# A helical minibinder at the surface of a nucleoside diphosphate kinase regulator

An isoleucine projects from a loop of the target, a nucleoside diphosphate kinase regulator from Hyphomicrobiales, forming a hydrophobic knob among acidic neighbours. An 85-residue minibinder is modelled against this surface. All structures and binding effects described here are computed predictions, not measurements.

Target: MNATTQSRSRNTILVSDADHDRLSGLARAFLERTPEMAEDLLAEMDRARIAAEAAMPADVVRMGTTVTLHDGEGSIQRVTLVYPAEADIAEKRISVLTPLGTALIGARAGRTVSWRSRDGRVLSATIHAVEQSASRRAP

Starting binder: SDKEKAKKFLKLIAEKAPDYDNIKILFDFIEQLEKLIEILRKVKSKKLKKEFLKKLREILKKIFEDDPEQEKKLYEKVKRKVYEQ

Folding the sequences together gives this model.
Amino acid sequence: MNATTQSRSRNTILVSDADHDRLSGLARAFLERTPEMAEDLLAEMDRARIAAEAAMPADVVRMGTTVTLHDGEGSIQRVTLVYPAEADIAEKRISVLTPLGTALIGARAGRTVSWRSRDGRVLSATIHAVEQSASRRAP
Amino acid sequence: SDKEKAKKFLKLIAEKAPDYDNIKILFDFIEQLEKLIEILRKVKSKKLKKEFLKKLREILKKIFEDDPEQEKKLYEKVKRKVYEQ
């Protein structure tokens, strides 16, 4: 039995109860405007494990986390995960309501995430590091 | 020349829409915009600089037609940097 197939079906993301509520509400608010992205985020929230804020590990991607991504071709990119209104590609601030952003939320450092680009290609990257400046001390 | 370089980068930007889902392509697109900014800062003719920025905005509106808030943020940042110093 290949552990990859079973691991993917049992590998859920971890989100705080507050982030789960807010992200679910966000996704529902976008169902008419961007249904595919909203449905993807809702599906992730439906499968997520929920933890209290105090129990959230420091190495899990949360809203406001800066993530260092390493692809298999040697590219290293740093992006910050934000809500849609805060998105700013010039500042490397990526909305959670994108395929990449949805693949990142709730994932732990060291995990390889994958997502589908708009042209249908499957892309992947490994979470090399997380920096929790937004979620460490601020609301 | 700076004029010919600006025309070249405007054409490249128009032909290669960024892929939001491929962060390397997205950030390569941003790098090309930064190079265009450097070129436009050197253009001495205010009329020509304004014409290039207008053409750039038209290109960005096509690229980001599904995300007009991102187009606006990006264009305002580009315009500000072109006229700084």
């Amino acid at each position: 039995m290949n552990a990859t197939t079973q691991s993917r079906s049992r590998n859920t993301i971890l989100v705080s109860d507050a982030d789960h509520d807010r992200l679910s509400g966000l996704a529902r608010a976008f169902l008419e405007r961007t249904p595919e992205m909203a449905e993807d985020l809702l599906a992730e929230m439906d499968r997520a494990r929920i933890a209290a804020e105090a129990a959230m590990p420091a190495d899990v991607v949360r809203m406001g986390t800066t993530v260092t991504l390493h692809d298999g071709e040697g590219s290293i990119q740093r992006v910050t995960l934000v809500y849609p209104a805060e998105a700013d590609i010039a500042e490397k601030r990526i909305s959670v309501l994108t395929p990449l952003g949805t693949a990142l939320i709730g994932a732990r450092a060291g995990r390889t995430v994958s997502w589908r680009s708009r042209d249908g290609r499957v892309l992947s990257a490994t979470i090399h590091a997380v920096e929790q400046s937004a979620s460490r001390r601020a609301p | 020349s700076d004029k010919e370089k600006a025309k070249k980068f405007l054409k490249l930007i128009a032909e290669k829409a960024p892929d939001y889902d491929n962060i390397k392509i997205l950030f390569d697109f941003i790098e090309q915009l930064e190079k265009l900014i450097e070129i436009l800062r050197k253009v001495k003719s205010k009329k020509l600089k304004k014409e290039f920025l207008k053409k750039l905005r038209e290109i960005l509106k096509k690229i980001f037609e599904d995300d007009p808030e991102q187009e606006k943020k990006l264009y305002e940042k580009v315009k500000r940097k072109v006229y700084e110093q």

The knob is target Ile89, initially surrounded by binder Tyr20, Leu26, Ile30, Phe64 and Gln70. Nearby, binder Phe27 rests against the target's strands, and binder Asp21 pairs with target Arg118. Each step mutates the best design so far, called the parent.

## Tyr20→Glu + Gln70→Leu + Leu74→Met + Lys77→Glu

With these mutations, the binder is predicted to end up binding far worse. In the parent, Tyr20 touches target Ile89 and Arg118, Gln70 hydrogen-bonds to the Ile89 backbone, Leu74 grazes that loop, and Lys77 forms salt bridges with target Asp88 and Glu91. The variant cannot be placed reliably. Charge reversal beside those acids is a plausible cause, although it is not isolated. The parent stays.

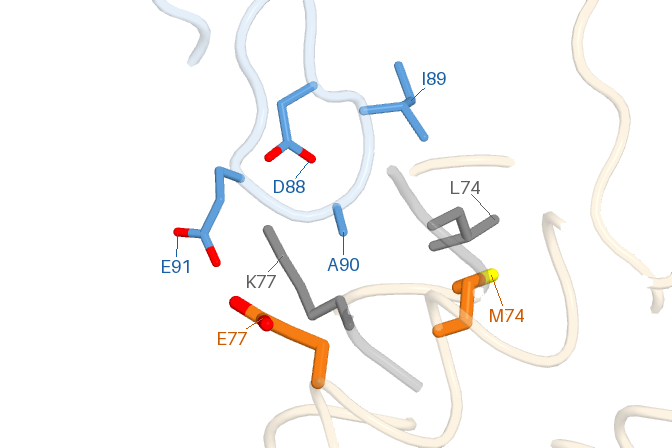
Lys77→Glu and Leu74→Met beside target Asp88, Ile89 and Glu91, with old side chains gray, new ones orange and target residues blue. Throughout, dashed lines are the polar contacts of just the one model drawn; the description keeps to bonds found in a majority of the models.

## Asp19→Leu

Predicted binding deteriorates after Asp19→Leu. This binder loop aspartate lies near target Asp119, so removing its charge might have relieved repulsion. Instead, the binding geometry becomes uncertain, which the parent's contacts do not explain. Asp19 is retained.

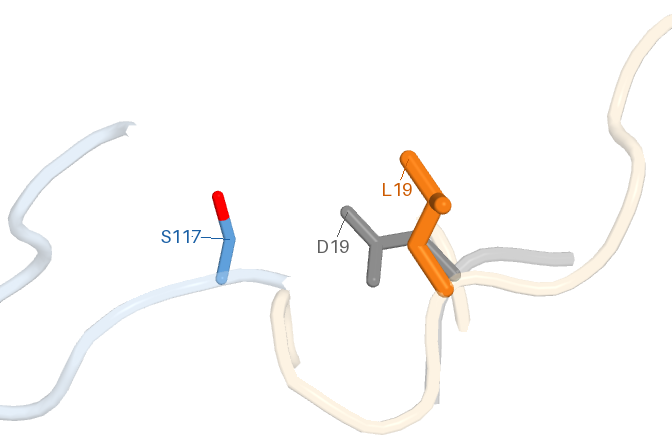
Asp19→Leu near target Ser117.

## Lys24→Leu + Phe27→Tyr + Leu74→Tyr + Lys77→Arg

For this variant, modelled binding probably persists about unchanged. On binder helix 2, Leu24 meets target Leu69, Asp71 and Gln77 where lysine only skimmed the surface, and Tyr27 adds target Ile89 and Ile94 to the ring's partners. On helix 4, Tyr74 settles against target Ile89 and Ala90, while Arg77 preserves lysine's salt bridges.

The binder also shifts, gaining salt bridges to target Arg118 and Arg121 but losing some packing by its own Tyr20 and Ile23. Gains and losses may cancel, and the mutations are not kept.

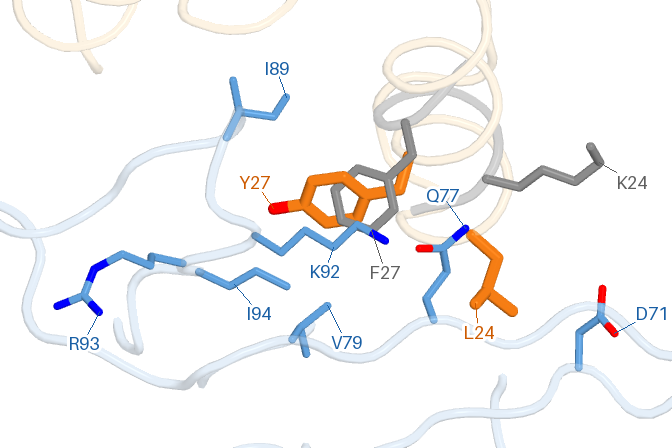
Phe27→Tyr and Lys24→Leu among target Asp71, Gln77, Val79, Ile89, Lys92 and Ile94.

## Ile23→Pro

Against the parent, Ile23→Pro is predicted to bind more strongly. At the start of binder helix 2, proline keeps isoleucine's contact with target Gln77 and exchanges target Leu69 for Leu100. Elsewhere, binder Asp19 pairs with target Arg121, Phe27 reaches target Ile94, and Lys73 leans on target Asp88. Proline suits a helix's first turn and may steady this segment. Pro23 is carried forward.

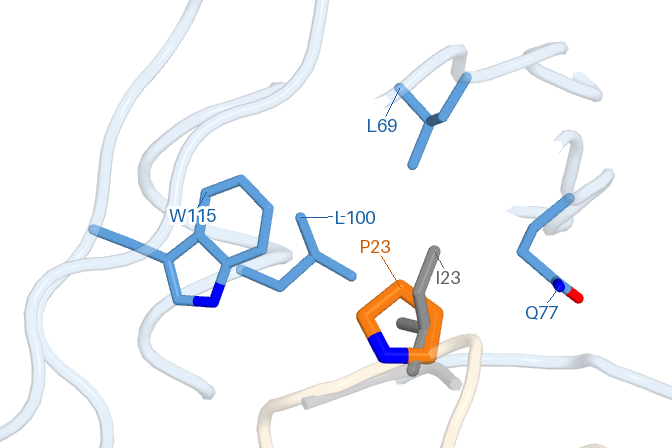
Ile23→Pro with target Leu69, Gln77, Leu100 and Trp115.

## Asp21→Ala + Pro23→Gln + Phe27→Trp + Lys77→Glu

As for this combination, the binder is expected to bind far worse. No dependable complex emerges, but the parent suggests several liabilities. Ala21 cannot form aspartate's salt bridge with target Arg118, Gln23 removes the newly adopted proline, Trp27 may crowd the surface around target Val79, and Glu77 puts an acid near target Asp88 and Glu91. Their effects cannot be separated, and all are discarded.

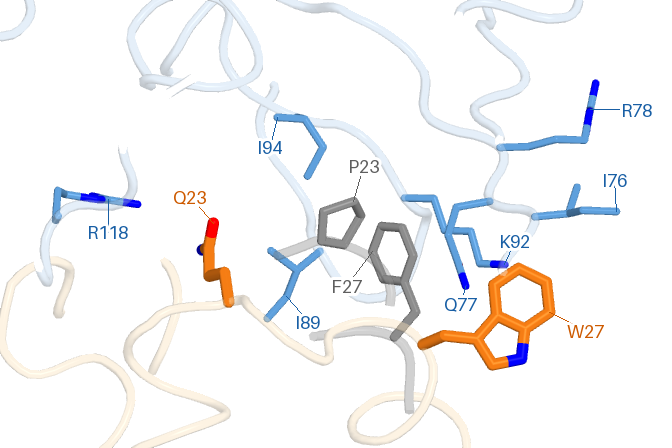
Phe27→Trp and Pro23→Gln, laid onto the parent's pose, near target Gln77, Ile89, Lys92 and Ile94.

## Phe64→Leu

Computed binding remains comparable after Phe64→Leu. The binder's loop phenylalanine touches target Ile89, whereas leucine finds no lasting partner. Packing also lapses between binder Phe27 and target Ile94, and between binder Gln70 and target Ile89. This parent apparently tolerates those losses, but with nothing gained, Phe64 stays.

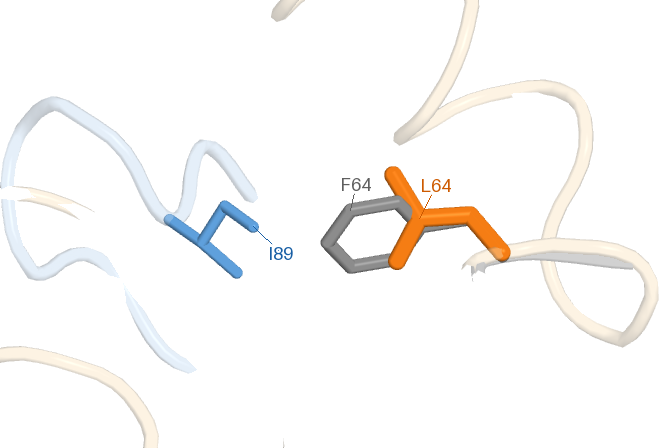
Phe64→Leu beside target Ile89.

## Tyr20→Pro + Asp21→Gln + Phe27→Tyr + Leu74→Ile

For this variant, binding probably deteriorates, according to the prediction. Binder Pro20 still touches target Arg118, Tyr27 trades target Ile94 for Ile89, and Ile74 makes firmer contact with the knob. Binder Gln21 keeps the backbone hydrogen bond to target Trp115 but loses both the salt bridge and the hydrogen bond to Arg118. Binder Asp19 also parts from target Arg121. Lost charge pairing is a reasonable explanation, though no mutation is tested alone. The parent stands.

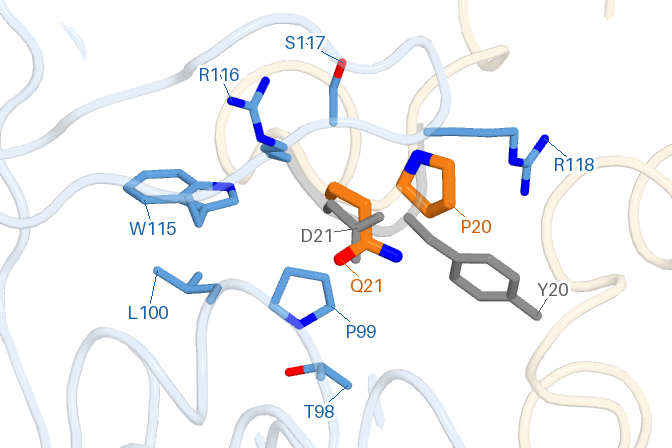
Asp21→Gln and Tyr20→Pro beside target Pro99, Trp115, Ser117 and Arg118.

## Ile30→Tyr

Compared with the parent, Ile30→Tyr gives far weaker predicted binding. Ile30, on binder helix 2, sits directly against target Ile89, and with tyrosine there the binder finds no convincing placement. The long, rigid ring probably needs more room than the knob leaves. Ile30 is retained.

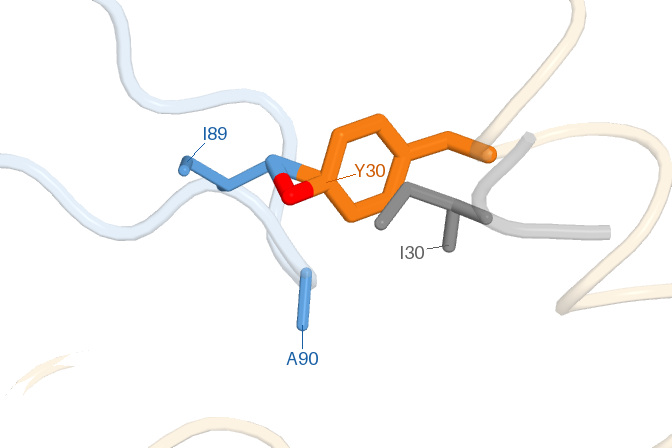
Ile30→Tyr facing target Ile89 and Ala90.

## Gln70→Tyr + Lys73→Gln

With Gln70→Tyr + Lys73→Gln, the modelled binder ends up binding far worse. Both positions lie on helix 4. Tyr70 still lies against target Asp88 and Ile89, and hydrogen-bonds to the target backbone at Ile89 and Ala90 rather than Ala87 and Ile89. Gln73, however, loses lysine's hydrogen bond to the target Ala87 backbone and its contact with Asp88. That disengagement may be responsible, though tyrosine's bulk could contribute. Neither mutation is kept.

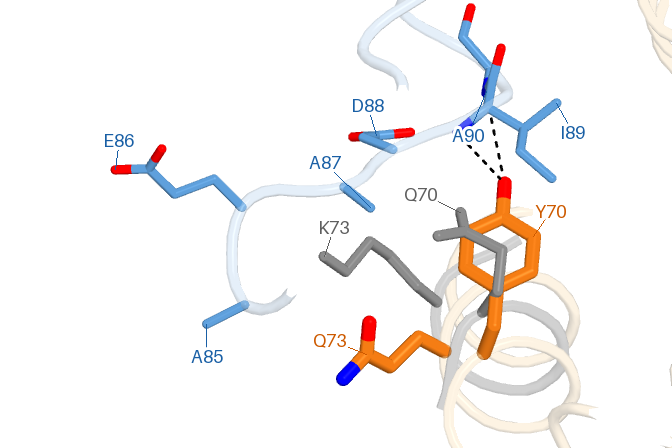
Gln70→Tyr and Lys73→Gln along target residues Ala85 to Ala90.

## Asp21→Asn + Gln70→Arg + Lys73→Met + Leu74→Lys

Predicted binding deteriorates sharply after these mutations, leaving no trustworthy arrangement to inspect. Binder Asn21 lacks the charge that paired with target Arg118, and Met73 lacks the amine that bonded to the target backbone. Binder Arg70 and Lys74 bring long, charged side chains close to the hydrophobic knob. Any of these could matter, and the parent is unchanged.

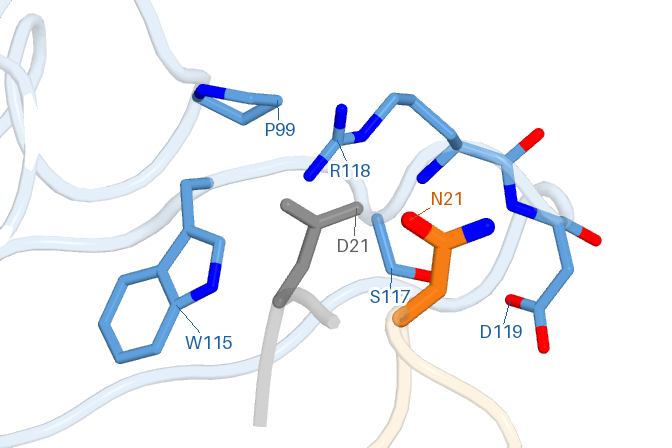
Asp21→Asn, laid onto the parent's pose, with target Pro99, Trp115, Ser117, Arg118 and Asp119.

## Ile30→Val + Leu60→Ala + Asp67→Glu + Gln70→Val

For this variant, computed binding probably improves. Binder Val30 touches target Ala90 as well as Ile89. Val70 gives up glutamine's hydrogen bonds to the target backbone and nestles against target Ala87 and Ile89. Binder Glu67 just reaches the target, while position 60 on helix 3 remains out of contact.

Binder Asp66 now meets target Thr34, although Asn22 leaves target Leu123 and Lys77 loses its bridge to target Asp88. Compact nonpolar side chains may fit the knob better, but the credit belongs to the whole set, which is carried forward.

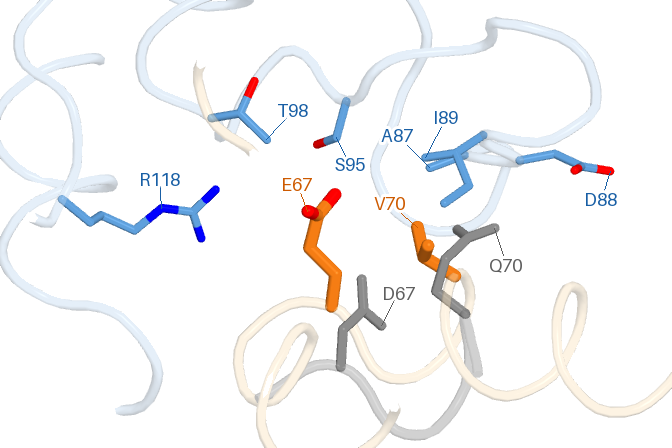
Gln70→Val and Asp67→Glu near target Ala87, Ile89, Ser95, Thr98 and Arg118.

## Tyr20→Met + Lys77→Phe

Relative to the parent, Tyr20→Met + Lys77→Phe gives stronger predicted binding. Binder Phe77 keeps the contact with target Ala90 while surrendering the salt bridge to target Glu91, so a positive charge is apparently dispensable here. At binder position 20, neither side chain holds a steady contact at this stage. The benefit may be indirect, since binder Asn22 regains target Leu123 and Glu67 pairs with target Arg118. Both mutations are kept.

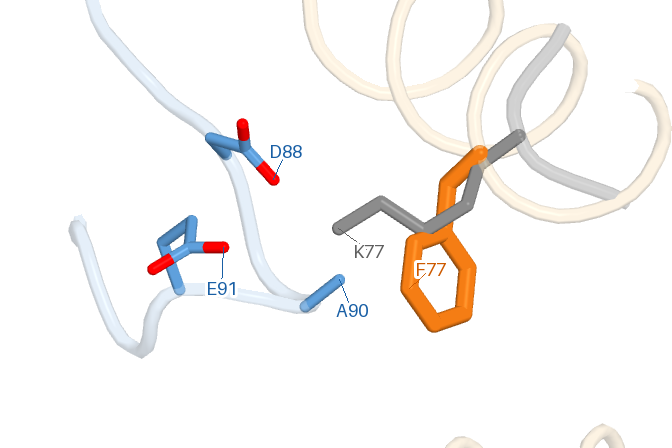
Lys77→Phe beside target Asp88, Ala90 and Glu91.

## Asn22→Tyr + Phe27→Leu + Asp66→Asn + Glu67→Gln

As for these mutations, the binder is predicted to end up binding far worse, with no well-defined complex. Leu27 removes the ring that covered target Val79, Lys92 and Ile94, and Gln67 removes a charge partner of target Arg118. Tyr22 adds bulk beside target Leu123, while Asn66 alters the residue touching target Thr34. The damage cannot be assigned to any one change, and none is adopted.

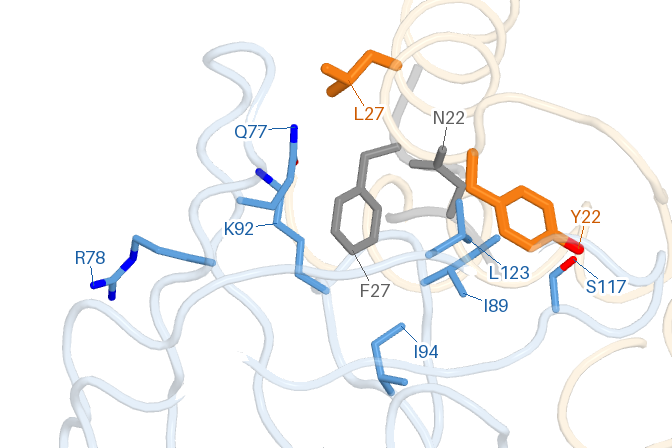
Phe27→Leu and Asn22→Tyr, laid onto the parent's pose, near target Gln77, Lys92, Ile94 and Leu123.

## Lys24→Leu + Lys73→Glu

Modelled binding deteriorates greatly after Lys24→Leu + Lys73→Glu, and the binder's position becomes unclear. In the parent, Lys24 touches target Ser75, while Lys73 hydrogen-bonds to the backbone of target Ala85 and Ala87 beside Asp88. Glutamate cannot donate those bonds and would face a like charge. Since Leu24 was tolerated in an earlier combination, Glu73 is the likelier cause. Both lysines stay.

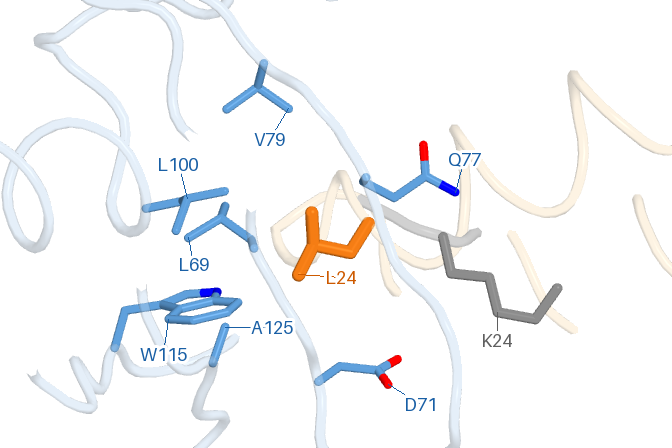
Lys24→Leu near target Leu69, Asp71, Gln77, Leu100 and Trp115.

## Tyr83→Phe

For the Tyr83→Phe variant, binding is expected to persist essentially unchanged. This position near the end of binder helix 4 makes no lasting target contact with either ring, so the hydroxyl probably contributes little to recognition. The parent keeps Tyr83.

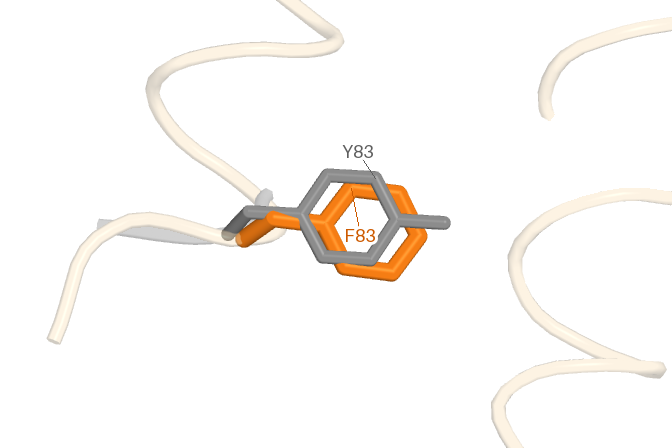
Tyr83→Phe, with no target residue close enough to be drawn.

## Phe64→Leu in the current parent

Against the current parent, Phe64→Leu is predicted to bind more weakly. Leucine only brushes target Ile89, where phenylalanine sat against it. Binder Asp66 also loses target Thr34, and Lys73 no longer leans on target Asp88. The same mutation was neutral earlier, so the ring may matter more now that binder positions 30 and 70 hold smaller residues. Phe64 is retained.

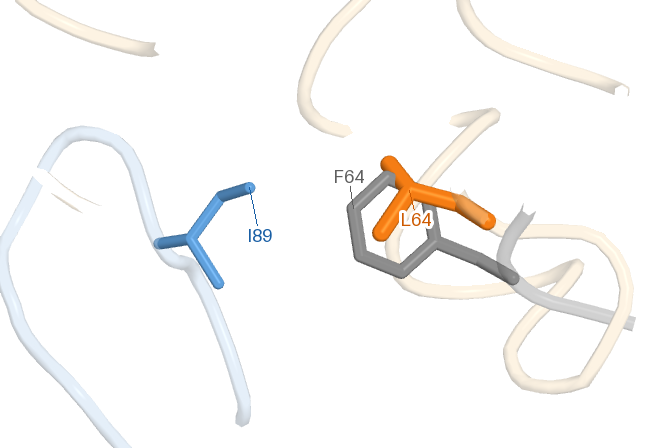
Phe64→Leu next to target Ile89.

## Glu34→Lys + Glu71→Ala

With Glu34→Lys + Glu71→Ala, the binder is predicted to end up binding better. Neither position, on helices 2 and 4 respectively, contacts the target steadily before or after. Elsewhere, binder Asp19 gains a hydrogen bond to target Ser117, and Met20 settles against target Arg118. A less negative binder might suit the acids around the knob, but direct contacts do not explain the gain. Both mutations are kept.

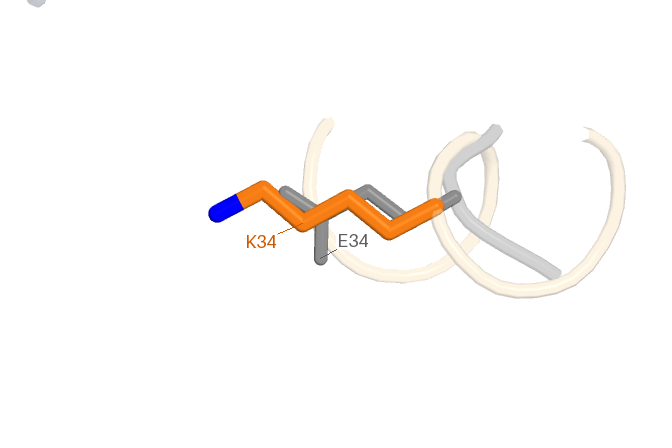
Glu34→Lys, with no target residue near enough to be shown.

## The resulting binder

The best design combines Tyr20→Met + Ile23→Pro + Ile30→Val + Glu34→Lys + Leu60→Ala + Asp67→Glu + Gln70→Val + Glu71→Ala + Lys77→Phe. It is predicted to bind far better than the starting binder, through a confidently modelled interface.

Final binder: SDKEKAKKFLKLIAEKAPDMDNPKILFDFVEQLKKLIEILRKVKSKKLKKEFLKKLREIAKKIFEDEPEVAKKLYEFVKRKVYEQ

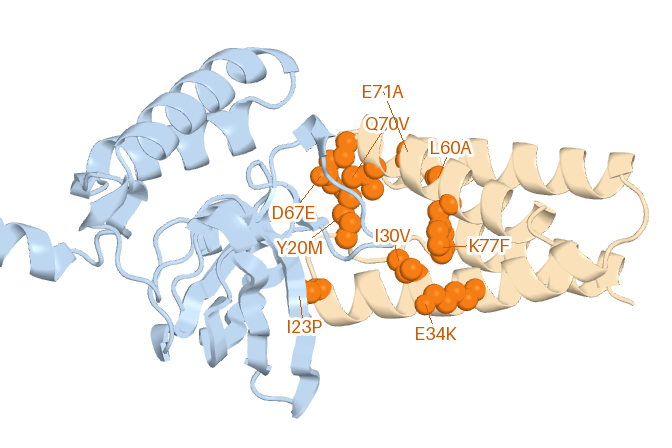
The whole final complex, with the target pale blue, the binder pale orange and side chains that differ from the start as orange spheres.

## What this target wants

The predictions favor a close-fitting nonpolar collar around target Ile89 and Ala90, built from binder Leu26, Val30, Phe64, Val70, Leu74 and Phe77. Compact side chains suit positions 30 and 70, and alongside them phenylalanine serves better than leucine at 64. Against the target's strands, the favored binder begins helix 2 with Pro23 and presents an aromatic ring at 27.

Polar contacts flank this core. Binder Asp21 and Glu67 offer negative charge to target Arg118, while Lys73 donates hydrogen bonds to the target backbone at Ala85 and Ala87. Every variant replacing one of these fares worse in the predictions, although always in company with other mutations.

The clearest things to avoid on the binder are tyrosine at 30 and leucine at 19, each unfavorable alone. Combined mutations also argue against neutralizing Asp21, and against glutamate at 73 or 77, where it would face the acids beside the target's isoleucine.